# Reading a nanobody interface with erythronate-4-phosphate dehydrogenase

The target is erythronate-4-phosphate dehydrogenase from Gammaproteobacteria, possibly a single domain of it.

Target sequence: MKILVDENMPYARDLFSRLGEVTAVPGRPIPVAQLADADALMVRSVTKVNESLLAGKPIKFVGTATAGTDHVDEAWLKQAGIGFFRCTWL

Starting nanobody: QVQLVESGGGLVQAGGSLRLSCAASRSDFRYLGIGWYRQAPGKQRELVADITIDGGTRYADSVKGRFTIARDNAKNTAYLQMNSLKPEDTAVYYCNALDIEDVGAELWGQGTQVTVSS

The predicted pose of the binder on its target:
């Protein structure tokens, strides 16, 4: 399980290392090469998550460390079969 | 609700072996990270070993080469094979699970006692 985490989420690397191989990445922009083979993406509000970002990518799970989700196209994630969750406790 | 059930603890002589099992009630075990922790009397709980979704493993230095963590997703079970047991391995062993879809709901078993006699 390859997991990309926003480099400005200080506890996410340790938490998600229990689930898979974690790479910290910039949130603006997310490196296309790493996104092309990632299974999960953890973001903050600086990353707009939608079809233009994720279509054709192997991403299966998206999480956000924010109370608001305006940066995430949840309807498209649902249609694409991508799991979405909030982890505001991070 | 997901429940974790540990088994396989008991009394064993030093140099002996035990195999702990952690069975989960969920059908989607393949998306859980699984860990074994232990707590001896008067000591803080410590990580023994964990295994990622894809089978990546980590071990505490004190158990490297003696303990092996494994998972069987078809059986919704993780295992801790404990070989060359020492009296210092005496503790309550706890199974722990982290779900990628609900990382705030970390799960713990009730624990199983391992006692290693000299």
């Amino acid at each position: 399980m390859k997991i990309l985490v926003d480099e400005n989420m200080p506890y996410a690397r340790d938490l998600f290392s229990r689930l898979g191989e974690v790479t910290a990445v910039p949130g603006r922009p997310i490196p296309v090469a790493q996104l092309a083979d990632a299974d999960a993406l953890m973001v903050r509000s600086v990353t707009k998550v939608n079809e233009s970002l994720l279509a054709g990518k192997p991403i299966k799970f998206v999480g956000t460390a924010t109370a608001g989700t305006d940066h995430v196209d949840e309807a498209w994630l649902k249609q694409a079969g991508i799991g979405f969750f909030r982890c505001t406790w991070l | 609700q997901v429940q974790l059930v540990e088994s396989g603890g008991g009394l064993v002589q030093a140099g002996g072996s035990l195999r702990l099992s952690c069975a989960a009630s969920r059908s989607d075990f393949r998306y859980l990270g699984i860990g074994w922790y232990r707590q001896a009397p008067g000591k803080q709980r410590e990580l023994v070993a964990d295994i990622t979704i894809d089978g990546g493993t980590r071990y505490a230095d004190s158990v490297k080469g003696r303990f092996t963590i494994a998972r069987d997703n078809a059986k919704n079970t993780a295992y801790l094979q404990m070989n060359s047991l020492k009296p210092e391995d005496t503790a309550v062993y706890y199974c722990n699970a982290l779900d990628i879809e609900d990382v705030g709901a970390e799960l713990w078993g009730q624990g199983t006692q391992v006692t290693v006699s000299s």

Every complex here is a computed model, and every binding outcome is a prediction rather than a measurement. Numbering runs sequentially along each chain, not by an antibody scheme.

The starting nanobody uses all three binding loops. CDR1 rests against target Met1 and Phe61. CDR2 meets Met1 and the end of a target helix running from Leu15 to Leu19. CDR3 lies over that helix and reaches target Phe61 and Trp89. This design is the current lead, on which each candidate is built until a better one replaces it.

## Phenylalanine at 31, glycine at 54

Phenylalanine replaces binder Tyr31, which packs against target Met1 and Phe61. Glycine replaces Asp54, which touches Met1 and hydrogen-bonds to its backbone. Put simply, the pair is predicted to make the binder stick far less tightly. No reliable pose emerges. Losing the aspartate's hydrogen bond may matter, but the two effects cannot be separated.

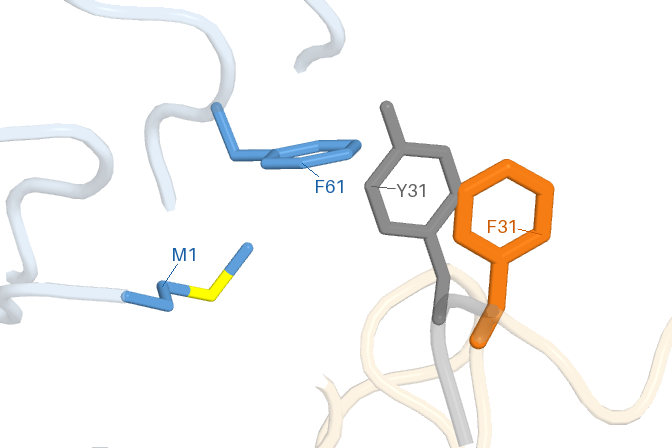
Phenylalanine in place of Tyr31 near target Met1 and Phe61, with the old side chain gray, the new one orange and target residues blue. These views use one predicted model apiece and draw its polar contacts as dashes; only those that persist from model to model count as bonds in the text.

## Valine at 31

Next comes valine alone in place of Tyr31, the ring against target Met1 and Phe61. With this substitution, the modelled binder appears to bind less tightly. Val31 makes no lasting contact, although binder Val103 picks up target Phe85. Valine is probably too short to stand in for the ring.

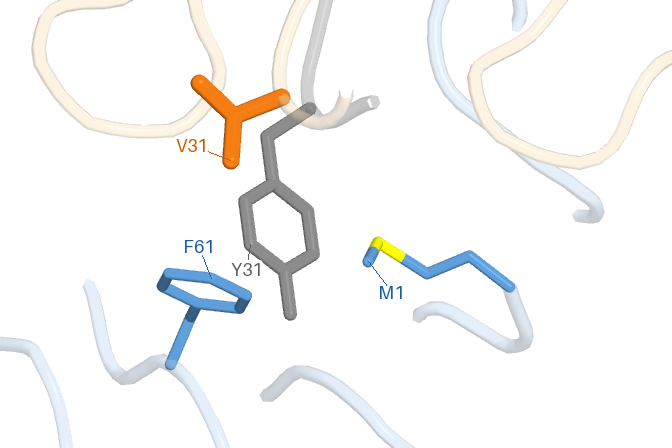
Valine in place of Tyr31, with target Met1 and Phe61.

## Leucine at 52, threonine at 53, glycine at 58

Leucine replaces binder Thr52, which lies against target Arg18, Leu19 and Gly20. Threonine replaces Ile53, which touches Met1 and Leu19 and shares a backbone hydrogen bond with Leu19. Glycine replaces Arg58, a hydrogen-bond partner of Ser17. With these in place, predicted binding falls sharply. The pose is uncertain, perhaps because so much of CDR2's contact surface changes together.

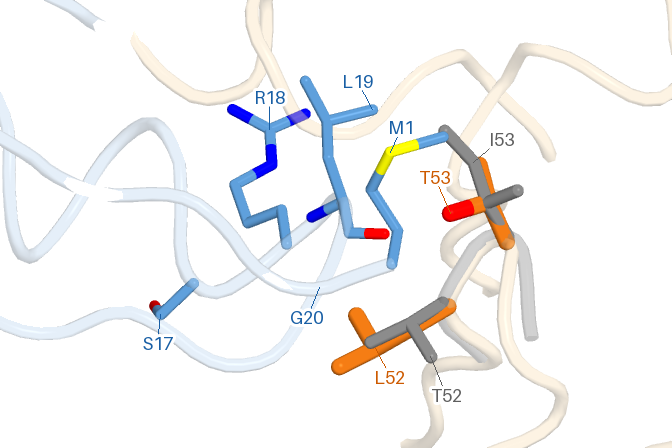
Leucine and threonine in place of Thr52 and Ile53, laid onto the earlier pose beside target Met1 and Ser17 through Gly20.

## Methionine at 100, proline at 103

Methionine replaces binder Ile100, which contacts target Met1, Leu19 and Phe61. Proline replaces Val103, which contacts Leu15, Phe16 and Trp89. Introduce both and what you get is a predicted improvement in binding, so this becomes the current lead.

Met100 keeps the old partners and adds target Phe16 and Phe85, against which Pro103 also settles. Flexible methionine may fit deeper among these hydrophobic groups while proline steadies the loop, but neither can claim the gain alone.

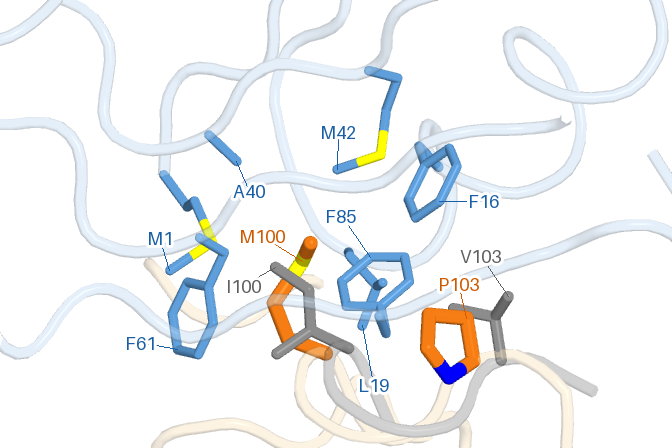
Methionine and proline in place of Ile100 and Val103, among target residues including Phe16, Leu19, Phe61 and Phe85.

## Phenylalanine at 54, aspartate at 58

Phenylalanine replaces binder Asp54, which bonds to the backbone of target Met1, and aspartate replaces Arg58, which bonds to Ser17. Put simply, this candidate is expected to hold the target far less tightly. Its placement is unresolved. Phenylalanine cannot reproduce the first hydrogen bond, and a short acid probably cannot supply the second.

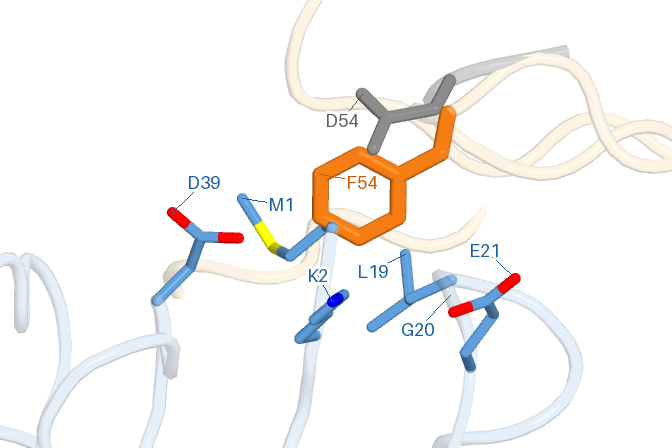
Phenylalanine in place of Asp54, laid onto the earlier pose near target Met1, Lys2 and Glu21.

## Alanine at 52

Alanine replaces binder Thr52, the neighbor of target Arg18, Leu19 and Gly20. With alanine, the binder appears to bind less tightly in the model. Ala52 retains only Leu19, though binder Pro103 gains target Cys87. Threonine's extra bulk seems useful for covering the end of the helix.

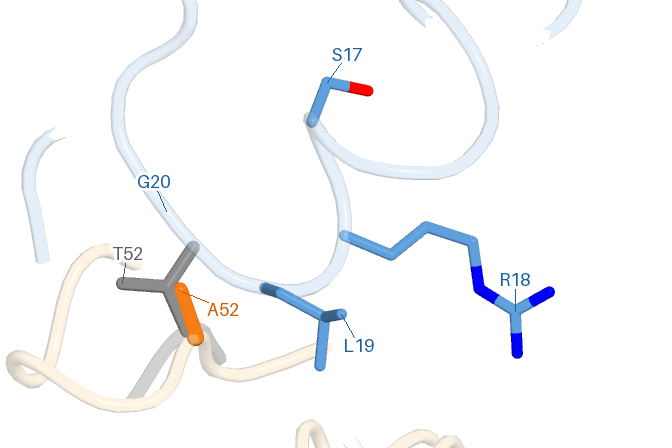
Alanine in place of Thr52, beside target Ser17 through Gly20.

## Alanine at 104

Alanine replaces binder Gly104, which only grazes target Trp89. With alanine in place, predicted binding rises, and the substitution joins the current lead. Ala104 packs against Trp89, and binder Pro103 reaches target Cys87. The methyl group probably fills a small gap, and alanine may also restrain the loop.

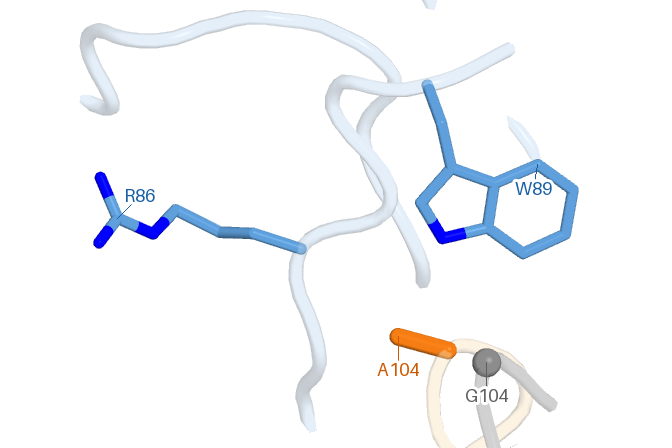
Alanine in place of Gly104, with target Arg86 and Trp89.

## Asparagine at 32

Asparagine replaces binder Leu32, which scarcely meets target Leu19. Introduce it and what you get is a steep decline in predicted binding. The model finds no dependable pose. So marginal a contact does not explain the loss, and an effect on loop shape is only a possibility.

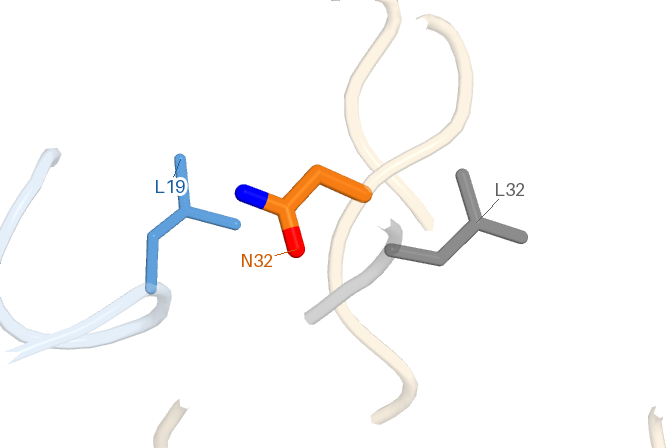
Asparagine in place of Leu32, laid onto the earlier pose near target Leu19.

## Glutamine at 96

Glutamine replaces binder Asn96, whose hydrogen bonding to target Arg18 includes a backbone bond. Put simply, glutamine is predicted to make the binder stick less tightly. Gln96 still bonds to Arg18, but the backbone bond disappears. Binder Arg58 also loses target Ser17, and Pro103 loses Cys87. The longer side chain may nudge the nanobody out of position.

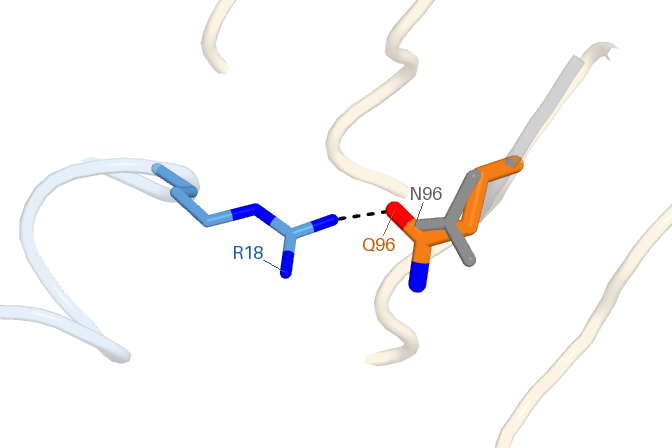
Glutamine in place of Asn96, with target Arg18.

## Phenylalanine at 32

Now phenylalanine replaces binder Leu32, at the fringe of target Leu19. With this substitution, the modelled binder appears to bind about as tightly, and the current lead stands. Phe32 also just brushes Leu19, so the larger ring seems to be tolerated without adding useful packing.

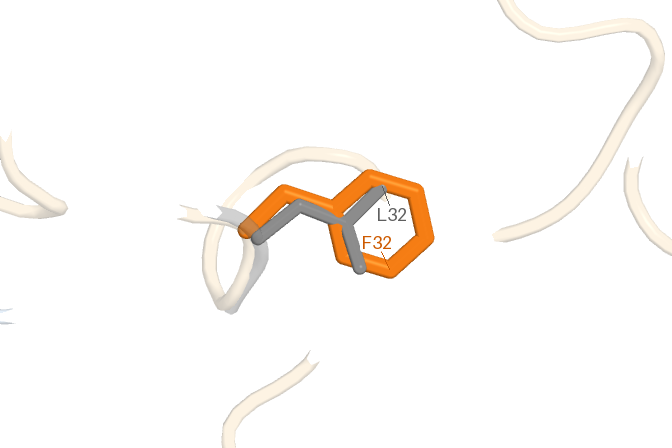
Phenylalanine in place of Leu32, with no target residue close enough to draw.

## Phenylalanine at 31, valine at 34, threonine at 50

Phenylalanine replaces binder Tyr31, which contacts target Met1 and Phe61. Valine replaces Ile34 and threonine replaces Asp50, both in faint contact with target Arg18. With all three in place, computed binding falls a long way.

Phe31 keeps Met1 but loses Phe61, Val34 remains peripheral, and Thr50 packs against Arg18. The lost ring contact or the removal of a negative charge near the arginine could each contribute.

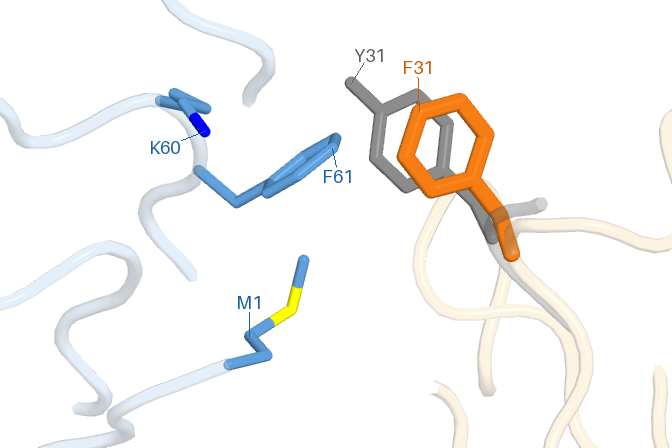
Phenylalanine in place of Tyr31, with target Met1, Lys60 and Phe61.

## Valine at 104

Valine replaces binder Ala104, which rests on target Trp89. Introduce it and what you get is a decline in predicted binding. Val104 touches both Trp89 and Cys87 on the target, so lost contact is not the explanation. Its branched side chain may suit the loop or the available space less well.

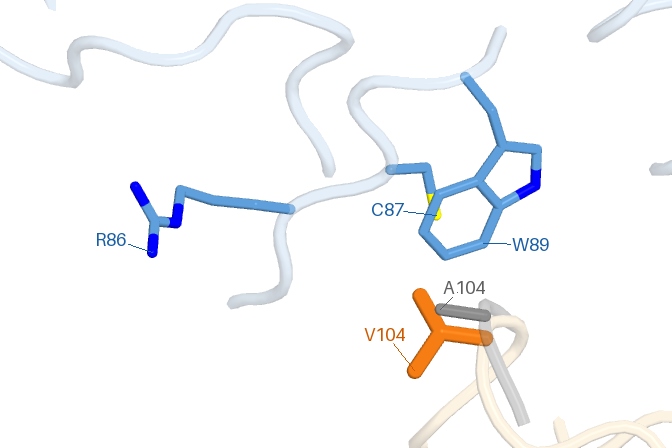
Valine in place of Ala104, with target Arg86, Cys87 and Trp89.

## Tryptophan at 103

Tryptophan replaces binder Pro103, which contacts target Phe16, Phe85 and Cys87. Put simply, it is predicted to make the binder stick much less tightly. Trp103 keeps those partners and adds target Met42 and Gly63. Wider contact need not mean better fit: the large ring may crowd the site, and proline's backbone restraint is gone.

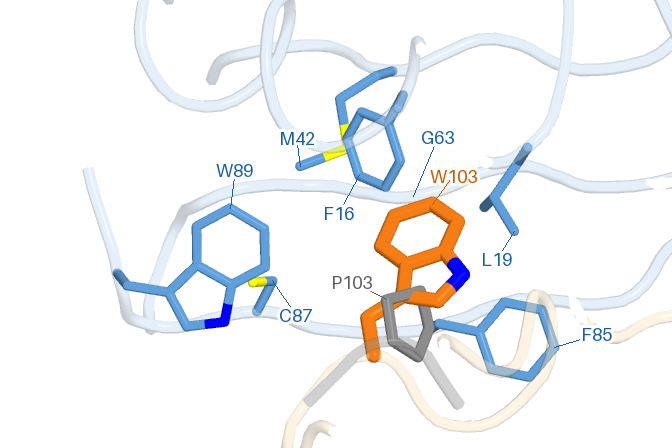
Tryptophan in place of Pro103, among target residues including Phe16, Met42, Gly63 and Phe85.

## Asparagine at 32, methionine at 34, proline at 99

Asparagine replaces binder Leu32, which grazes target Leu19. Methionine replaces Ile34, which grazes Arg18, and proline replaces Asp99, which has no stable target contact. With these substitutions, the binder appears to bind more tightly in the model, and all three enter the current lead.

Asn32 remains marginal, and neither Met34 nor Pro99 holds a contact, so the interface does not explain the gain. Proline might preorganize CDR3, but nothing isolates its effect. Asn32 alone was strongly unfavorable, which suggests that its effect depends on the accompanying residues.

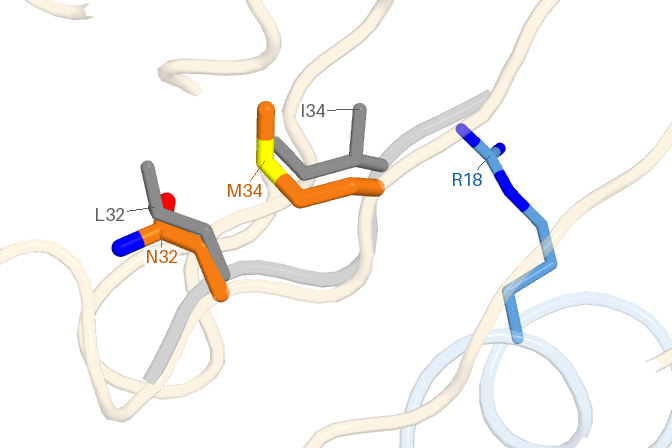
Asparagine and methionine in place of Leu32 and Ile34, with target Arg18.

## Tryptophan at 54, valine at 98

Tryptophan replaces binder Asp54, the partner of target Met1's backbone. Valine replaces Leu98, which lies against target Leu15, Arg18 and Leu19. With both in place, expected binding drops steeply. No trustworthy pose remains. Losing the aspartate's hydrogen bond and shortening the reach to the helix are both plausible causes.

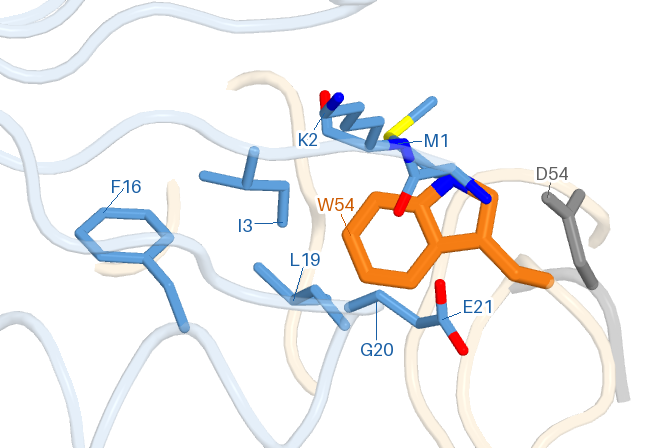
Tryptophan in place of Asp54, laid onto the earlier pose near target Met1, Lys2, Leu19 and Glu21.

## Tyrosine at 33 and 100

Tyrosine replaces binder Gly33, which skims target Arg18 and Leu19. Another replaces Met100, nestled among target Met1, Phe16, Leu19, Phe61 and Phe85. Introduce both and what you get is a large decline in predicted binding. The complex cannot be placed with confidence, and either rigid ring might be too bulky for its space.

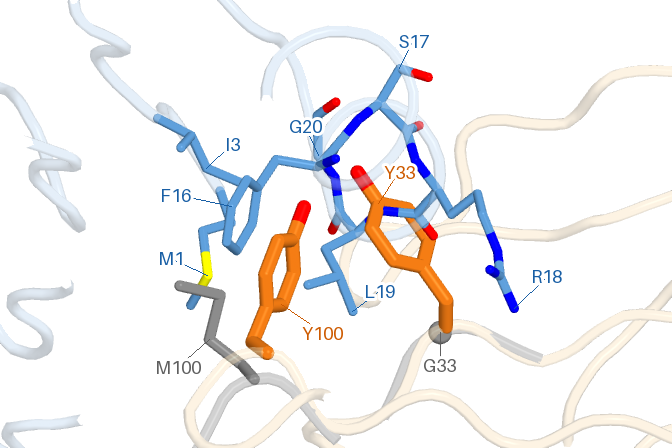
Tyrosines in place of Gly33 and Met100, laid onto the earlier pose near target Met1, Phe16, Arg18 and Leu19.

## Valine at 53, isoleucine at 98, tryptophan at 104

Valine replaces binder Ile53, which contacts target Met1 and Leu19. Isoleucine replaces Leu98, which contacts Leu15, Arg18 and Leu19, and tryptophan replaces Ala104, which contacts Trp89. Put simply, this candidate is predicted to stick far less tightly.

Val53 keeps its backbone bond to target Leu19 but loses Met1. Ile98 loses target Leu15, while Trp104 spreads across Leu15, Phe85, Cys87 and Trp89. Target Arg18 gains a hydrogen bond to binder Tyr37 and trades its salt bridge with Glu106 for one with Asp50. Binder Arg58 and Glu101 lose target Ser17 and Phe61, respectively. Together these changes suggest a shifted, poorer fit.

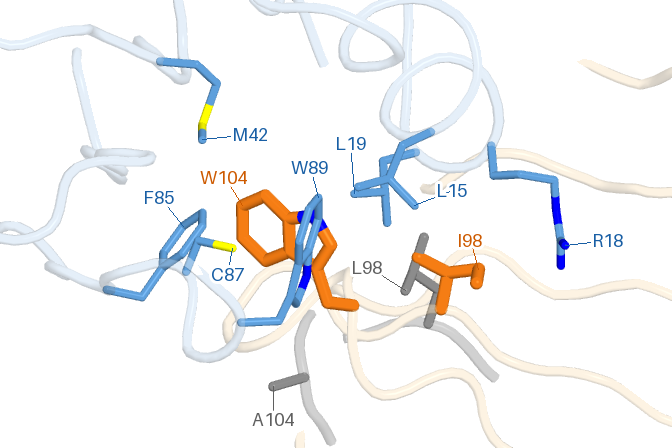
Isoleucine and tryptophan in place of Leu98 and Ala104, with target residues including Leu15, Arg18, Phe85 and Trp89.

## The final design

The best design carries Asn32, Met34, Pro99, Met100, Pro103 and Ala104. Its modelled interface is confident, and it is predicted to bind far better than the starting nanobody.

Final sequence: QVQLVESGGGLVQAGGSLRLSCAASRSDFRYNGMGWYRQAPGKQRELVADITIDGGTRYADSVKGRFTIARDNAKNTAYLQMNSLKPEDTAVYYCNALPMEDPAAELWGQGTQVTVSS

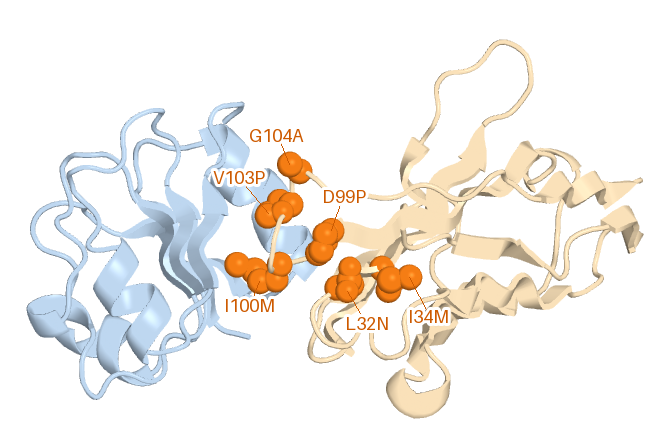
The whole final complex, with the target pale blue, the binder pale orange and side chains that differ from the start as orange spheres.

## What this target wants

The predictions favor close hydrophobic packing over target Met1, Phe16, Leu19, Phe61, Phe85 and Trp89. The binder supplies it through aromatic Tyr31, aliphatic Ile53 and Leu98, flexible Met100, compact Pro103 and small Ala104, with Thr52 covering the helix end and Glu101 against target Phe61.

They also favor keeping the polar anchors: binder Asp54 to target Met1's backbone, Ile53's backbone to Leu19, Arg58 to Ser17, and both the short amide Asn96 and acidic Glu106 to Arg18. Every candidate that alters Asp54 or Arg58 loses its pose, although each carries other substitutions too.

The models argue against valine at binder position 31, alanine at 52, glutamine at 96, and extra bulk at 103 or 104, even when it touches more of the target. Asn32 is favored only together with Met34 and Pro99.